# Editing a minibinder against a Pseudoalteromonas phosphohistidine phosphatase

The starting design was a helical minibinder of 81 residues, and its target was a phosphohistidine phosphatase from Pseudoalteromonas. Every structure and every effect on binding described here was computed, not measured.

Target sequence: MALPEKIVLFRHAEKMTGNNPHLTDKGVKRAKKLAVMLAPYKPTSLFSTRYYRTQQTITPLAEHTKLTVLPYNPRELPAFAETLRSLSGTIVVAGHSNTTPELIALLSGHVTHISETEFDKVFVLTPTKTPNTLHWQLDRLSSN

Starting binder sequence: QSFADLLRRRDRFIADMEGPVAEAEAAGGDPAADKKLYREIKRYVKKNRLDFSDDDIQTIFEGAKKGAAGFVDALDDVLAR

Structure prediction before any mutation:
């Protein structure tokens, strides 16, 4: 089975209030910074939940790479983690302050946290596989 | 609490609000029925110590006025932080 080279994960950028809010102007600028920051990783798969805030955060990268953003269900993270482990290349995942740390824990066992006021944290998981084990190195970046 | 705990509390909230949401939907947008629904949501959130802001509660209420599916959609939006 294939194994990803890297998995990059982040929460959506700054958003407005209300039901299914769009990004603020600040959030749009952060989404563009993410595209610049992550383009050198040469992503091969992009994933987002169905909400405007997550879709809009990954859209500038999707436009730059000409990749389709694939959906995932934030209430089915164990199954999604299994899917991610079966892919090759560099995968980028836009999520939420609660689901992104959970997904990182499911993939790697690392405990992370994103507060409700934080929008700049970017997590990079890099796997090392032996015949009987799979270990993940976690690197922490910022989109500031 | 764990993400699994969050999902269990979500499921319980949906189940416990089934009656109130159905009652408000049957009332067809009557303002008094809508006010009752809002108070029931707010009371439930406080009683069960759910971590929702006033804005979150308003979002959930606006969804719940549309019936069970609207309630669930709005709740899931609020939970996806």
């Amino acid at each position: 089975m294939a194994l990803p080279e890297k998995i990059v994960l982040f929460r959506h950028a700054e958003k407005m209030t209300g039901n299914n809010p769009h990004l603020t102007d600040k959030g749009v600028k952060r989404a563009k910074k993410l595209a610049v920051m992550l383009a050198p990783y040469k992503p091969t798969s992009l994933f987002s939940t169905r909400y405007y805030r997550t879709q809009q955060t990954i859209t500038p990268l999707a436009e730059h790479t000409k990749l389709t953003v694939l959906p995932y269900n934030p209430r089915e993270l164990p199954a999604f983690a299994e899917t991610l482990r079966s892919l090759s290349g560099t995968i980028v995942v836009a999520g939420h302050s609660n689901t992104t740390p959970e997904l990182i824990a499911l993939l790697s066992g690392h405990v992370t946290h994103i507060s409700e006021t934080e929008f700049d944290k970017v997590f990079v998981l890099t796997p090392t596989k032996t015949p009987n084990t799979l270990h993940w190195q976690l690197d922490r970046l910022s989109s500031n | 609490q764990s993400f699994a705990d969050l999902l269990r509390r979500r499921d319980r909230f949906i189940a416990d609000m089934e009656g109130p949401v159905a009652e408000a939907e049957a009332a067809g947008g009557d303002p008094a029925a809508d006010k009752k629904l809002y108070r029931e949501i707010k009371r439930y959130v406080k009683k069960n110590r759910l971590d929702f802001s006033d804005d979150d509660i308003q979002t959930i209420f606006e969804g719940a006025k549309k019936g069970a599916a609207g309630f669930v959609d709005a709740l899931d939006d609020v939970l996806a932080r």

The binder sat with its fourth helix and short C-terminal tail against a polar, arginine-rich part of the target. Its Asp76 and Asp77 formed salt bridges with target Arg75 and Arg53, respectively. Just beyond them, the backbone of Leu79, Ala80 and Arg81 made hydrogen bonds with the target's Arg11, His12, Arg53, His96 and Asn98.

From the binder's first helix, Phe3 rested on target Leu77, Thr99 and Glu102, while Leu7 and Arg10 lay against target Arg75. On its third helix, Thr59 touched target Asn19. Each new design was made from, and compared with, the best one so far, called the parent.

1. The edit T59I, on the third helix, was predicted to boost binding. Threonine had touched only Asn19 in a target loop, whereas isoleucine lay against both Gly18 and Asn19. Isoleucine keeps threonine's branched shape but is larger and nonpolar, which probably helped it cover the backbone that a glycine leaves exposed. This design became the parent.

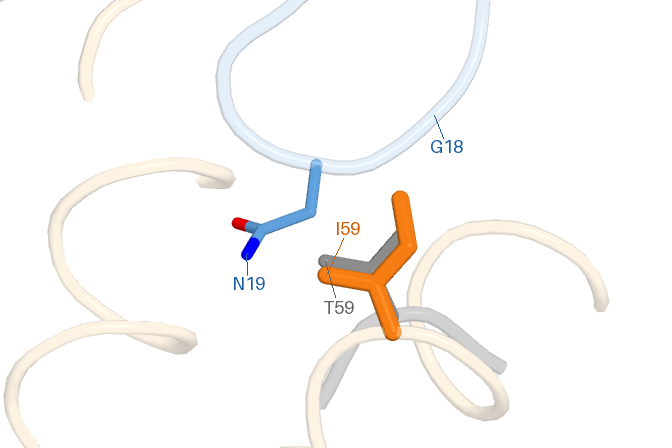
T59I beside target Gly18 and Asn19, with the old side chain in gray, the new one in orange and the target's residues in blue. Throughout, dashed lines are the polar contacts of just the one model drawn; the description keeps to bonds found in a majority of the models.

2. With D77F on the fourth helix and R81K at the C-terminus, predicted binding was greatly reduced. Asp77 had bonded to target Arg53 and the backbone of Asn20, and Arg81 had leaned on target Asn98 and Glu116. The variant could not be placed reliably, so its contacts are unknown. Putting a bulky ring in the aspartate's polar niche is a plausible cause, but the lysine may share the blame.

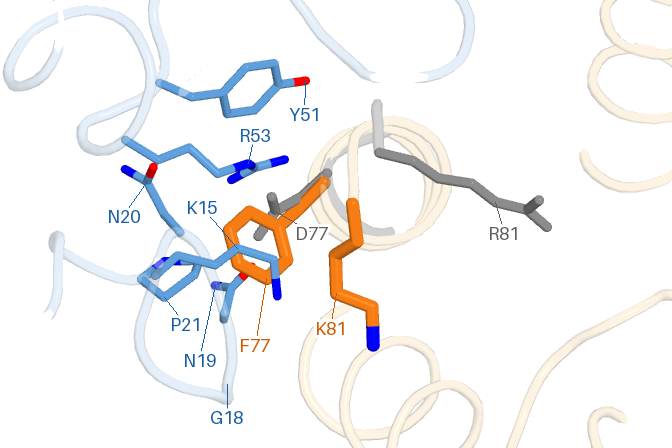
D77F and R81K laid onto the parent's pose, with target residues including Asn19, Asn20, Tyr51 and Arg53.

3. D77S alone was predicted to diminish binding. Serine preserved the hydrogen bonds with target Asn20 and Arg53 and added one to Asn19, but gave up the Arg53 salt bridge and the close fit against Asn20 and Tyr51. Hydrogen bonding apparently could not make up for aspartate's charge and fit, and Asp77 stayed.

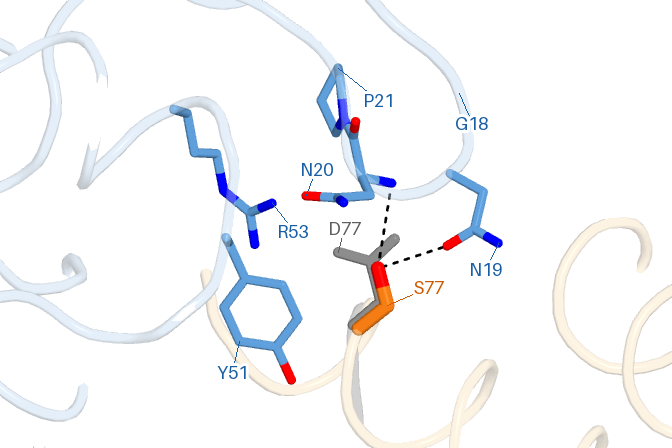
D77S among target Gly18, Asn19, Asn20, Pro21, Tyr51 and Arg53.

4. Pairing R10D on the first helix with R81Y in the tail sharply reduced predicted binding. Binder Arg10 had lain against target Arg75 despite their shared positive charge, so an aspartate might have seemed a natural partner. Yet this design had no trustworthy bound structure. Losing the long side chain at position 10 could have hurt, as could placing a rigid ring where Arg81 had met target Asn98 and Glu116. Neither edit was kept.

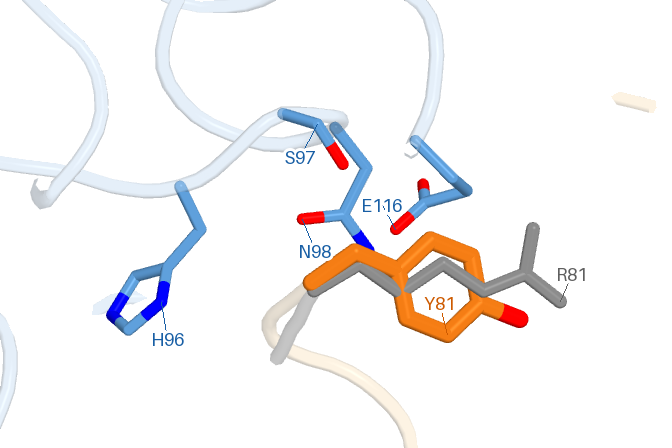
R81Y with target His96, Ser97, Asn98 and Glu116.

5. I59F was predicted to diminish binding substantially. Phenylalanine still touched target Asn19 but no longer Gly18, and the changes spread to the binder's fourth helix. There Asp77 lost its contacts with target Asn20 and formed bonds with Arg50 and Tyr51, while binder Asp73 lost the salt bridge it had made with Arg50 in the parent. The ring may have been too bulky to sit on this loop without shifting the binder. Ile59 remained.

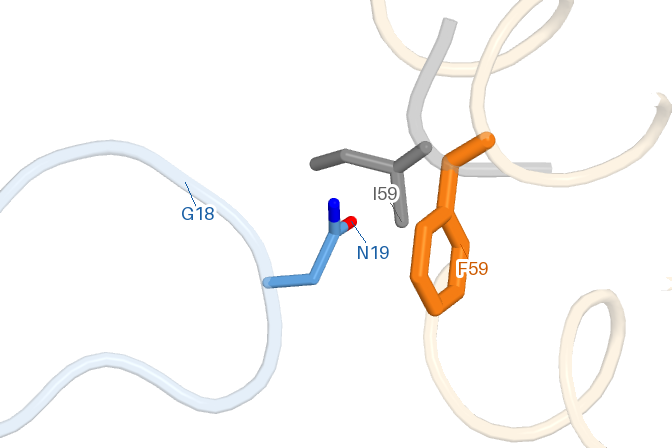
I59F next to target Gly18 and Asn19.

6. D55Q on the third helix and A80F in the tail together improved predicted binding. Ala80 had touched target Tyr51 and His96. Phenylalanine instead reached Pro74, Arg75, His96 and Thr99 while keeping the backbone hydrogen bonds to Arg53 and His96. Gln55 only grazed target Thr17 and Gly18, where Asp55 had made no lasting contact. Binder Asp76 and Arg81 gave up some contacts, including Asp76's backbone bond to target Tyr51. Filling space that alanine had left empty seems the likelier source of the gain, although the edits were not tested apart. Both were carried into the new parent.

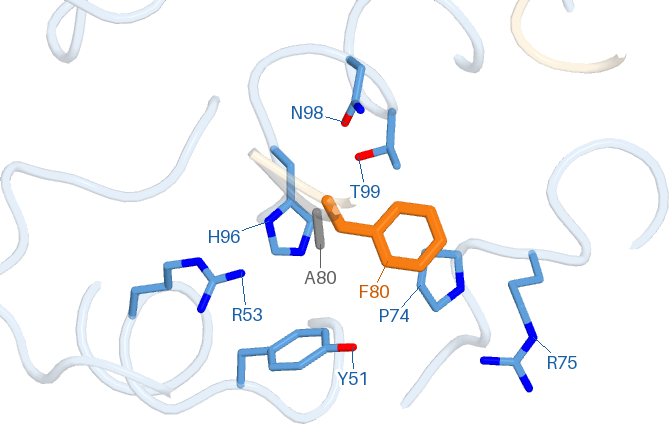
A80F surrounded by target residues including Tyr51, Pro74, Arg75, His96 and Thr99.

7. After F3M on the first helix, predicted binding was essentially unchanged. In the parent, Phe3 covered target Leu77, Asn98, Thr99 and Glu102, and methionine retained only Asn98 and Glu102. The ring's broader coverage therefore seemed to add little. With nothing gained, the parent was retained.

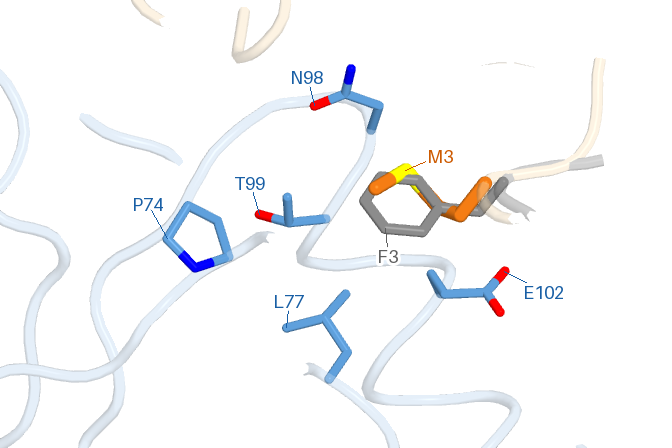
F3M with target Pro74, Leu77, Asn98, Thr99 and Glu102.

8. The combination of L7F on the first helix and L79F at the end of the fourth was predicted to diminish binding. Phe7 lay against target Arg75 as leucine had, and Phe79 kept the backbone hydrogen bond to target Asn98. However, binder Arg10 no longer rested on Arg75. A ring at position 7 might have crowded it away, but the contacts do not settle which edit was responsible. Both were dropped.

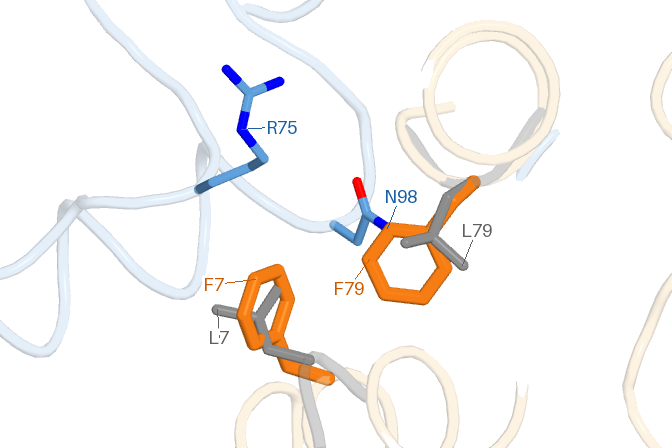
L7F and L79F with target Arg75 and Asn98.

9. L79I left predicted binding about where it was. Both leucine and isoleucine bonded to target Asn98 through their backbone, which probably explains why a small change in side-chain shape mattered so little. The parent kept Leu79.

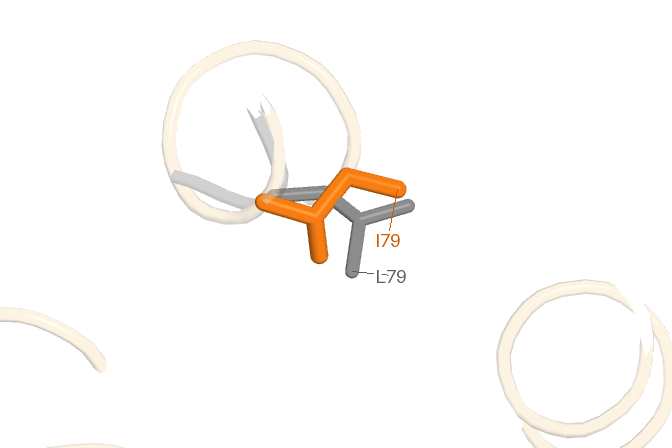
L79I, with no target residue near enough to be drawn.

10. Q55S made no appreciable difference to predicted binding. Serine lost glutamine's faint contact with target Thr17 and Gly18, so that contact appeared dispensable. This strengthens the case for Phe80 in design 6, though a benefit from removing Asp55's negative charge remains possible. Gln55 stayed in place.

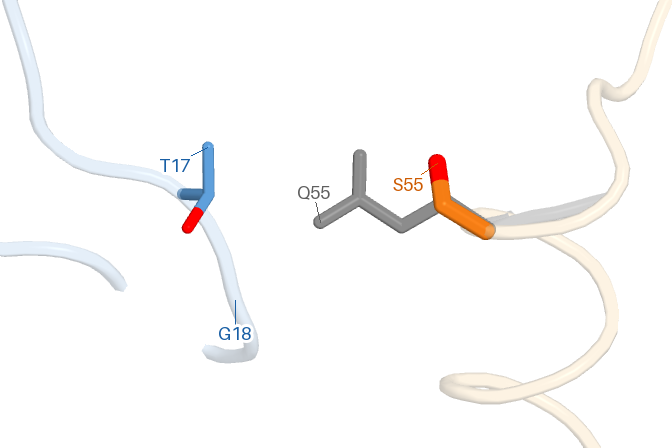
Q55S near target Thr17 and Gly18.

11. When R10N was combined with F80L, predicted binding was strongly reduced. Asn10 made no lasting contact with the target, whose Arg75 now formed a salt bridge with binder Asp11. Leu80 touched target Tyr51, Pro74 and His96, but lost the ring's contacts with Arg75 and Thr99, along with the backbone hydrogen bond to His96. Either edit could have done the damage, and the new salt bridge evidently did not offset it. The parent stood.

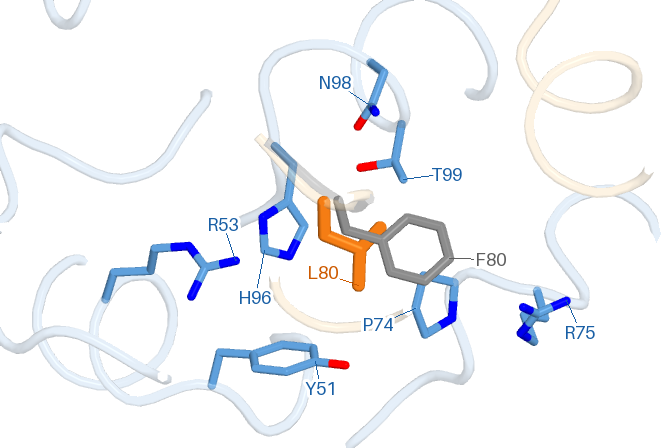
F80L with target residues including Tyr51, Pro74, Arg75, His96 and Thr99.

12. D73G and L79I, both on the fourth helix, were together predicted to diminish binding. Glycine removed Asp73's salt bridge with target Arg50, while Ile79 kept the backbone bond to target Asn98. Because L79I alone had been neutral in the same parent, D73G is the likely cause. Besides losing the charge pair, glycine may have loosened the helix. Neither edit went forward.

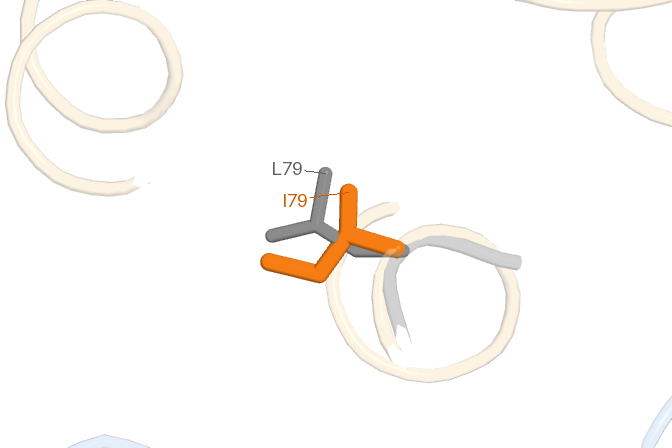
The L79I edit, with no target residue within drawing distance.

13. With F80M and R81E in the tail, predicted binding was roughly unchanged. Methionine touched target Tyr51, Pro74 and His96, as leucine had, but held on to the backbone bonds with both Arg53 and His96. Glu81 kept the backbone bonds to target Arg11 and His12 and traded the one to Asn98 for bonds to Ser97, while bringing its negative charge close to Glu116. Elsewhere, binder Phe3 gained contact with target Pro74, and binder Asp76 settled against target Arg75. Gains and losses may have balanced, and the parent was not replaced.

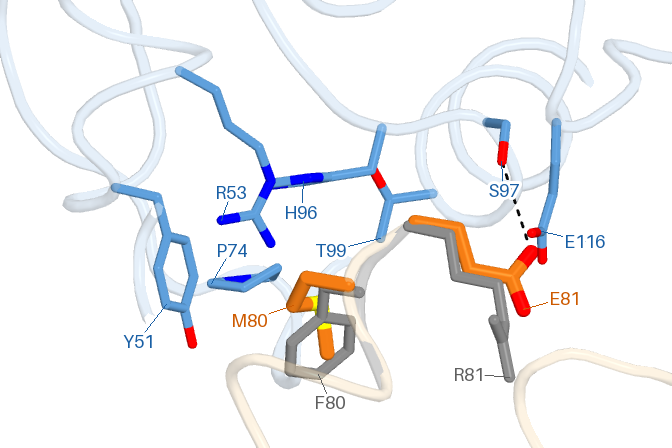
F80M and R81E with target residues including Tyr51, Pro74, His96, Ser97 and Glu116.

14. F3V was predicted neither to boost nor to diminish binding noticeably. Valine kept contact with target Leu77 and Glu102 but not with Asn98 or Thr99. As with methionine, a smaller nonpolar side chain seemed sufficient here, though it offered no reason to replace Phe3.

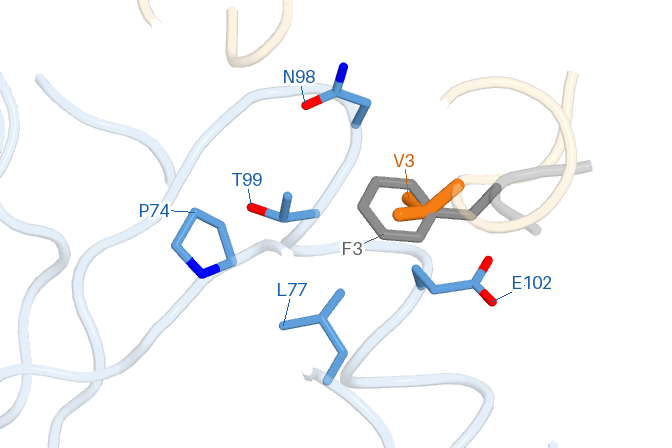
F3V beside target Pro74, Leu77, Asn98, Thr99 and Glu102.

15. R10K together with F80L greatly reduced predicted binding. Lysine kept a positive charge near target Arg75 without resting against it as arginine had. Leu80 again lost contact with target Arg75 and Thr99, as well as the backbone bond to His96. New bonds from binder Asp11 to target Arg75 and from binder Arg81 to target Ser97 did not rescue the design, and it was set aside. The repeat casts suspicion on Leu80, but both designs containing it also lacked Arg10, so the effects cannot be separated.

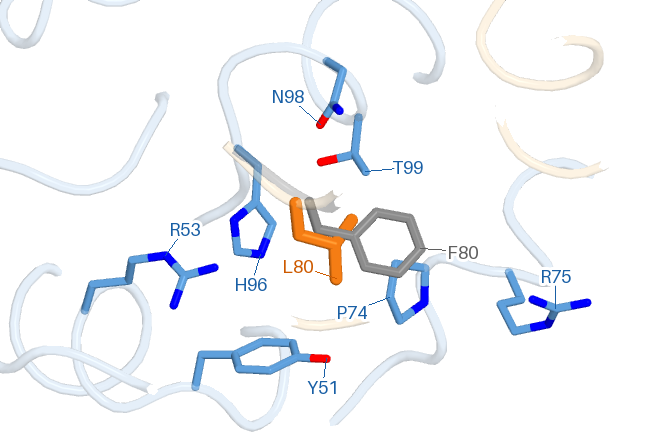
F80L among target residues including Arg53, Pro74, Arg75, His96 and Thr99.

16. Predicted binding was effectively unchanged by R43K, on the second helix. Neither arginine nor lysine made lasting contact with the target, and the swap preserved the charge, so there was probably little for it to alter. The edit was not adopted.

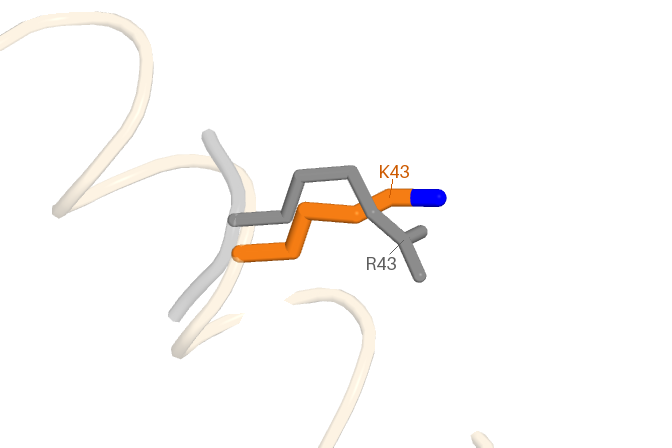
R43K, with no target residue close enough to show.

The best design overall was design 6, which carried T59I, D55Q and A80F. Its predicted binding was greatly improved over the start, and its interface was modelled with confidence.

Final binder sequence: QSFADLLRRRDRFIADMEGPVAEAEAAGGDPAADKKLYREIKRYVKKNRLDFSDQDIQIIFEGAKKGAAGFVDALDDVLFR

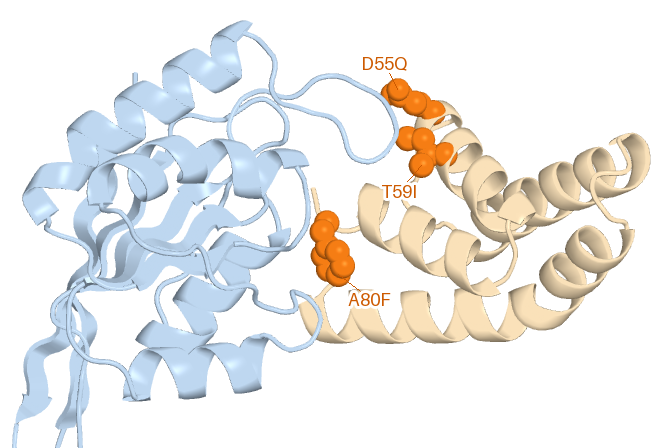
The whole final complex, with the target in pale blue, the binder in pale orange and the side chains changed by T59I, D55Q and A80F as orange spheres.

For this target, the predictions favor a binder anchored by its fourth helix and tail. They favor aspartates at binder positions 73 and 77, facing target Arg50 and Arg53. Binder Asp76 paired similarly with target Arg75 but was never edited. The preferred tail offers its backbone to target Arg11, His12, Arg53, His96 and Asn98, with a large nonpolar side chain at position 80 that preserves the His96 hydrogen bond. Phenylalanine did this, as did methionine alongside Glu81. Away from the tail, the predictions favor a medium-sized, branched nonpolar residue at position 59, over target Gly18 and Asn19, and, less certainly, keeping binder Leu7 and Arg10 against target Arg75.

Binder positions 3, 43 and 55 tolerated the substitutions tried there singly, and position 79 accepted isoleucine. The predictions argue against a bulky ring at 59 and against removing the acids at 73 or 77. Leucine at 80, lysine or tyrosine at 81, phenylalanine at 7 or 79 and replacements for Arg10 also call for caution, although each was seen only in combination with another edit.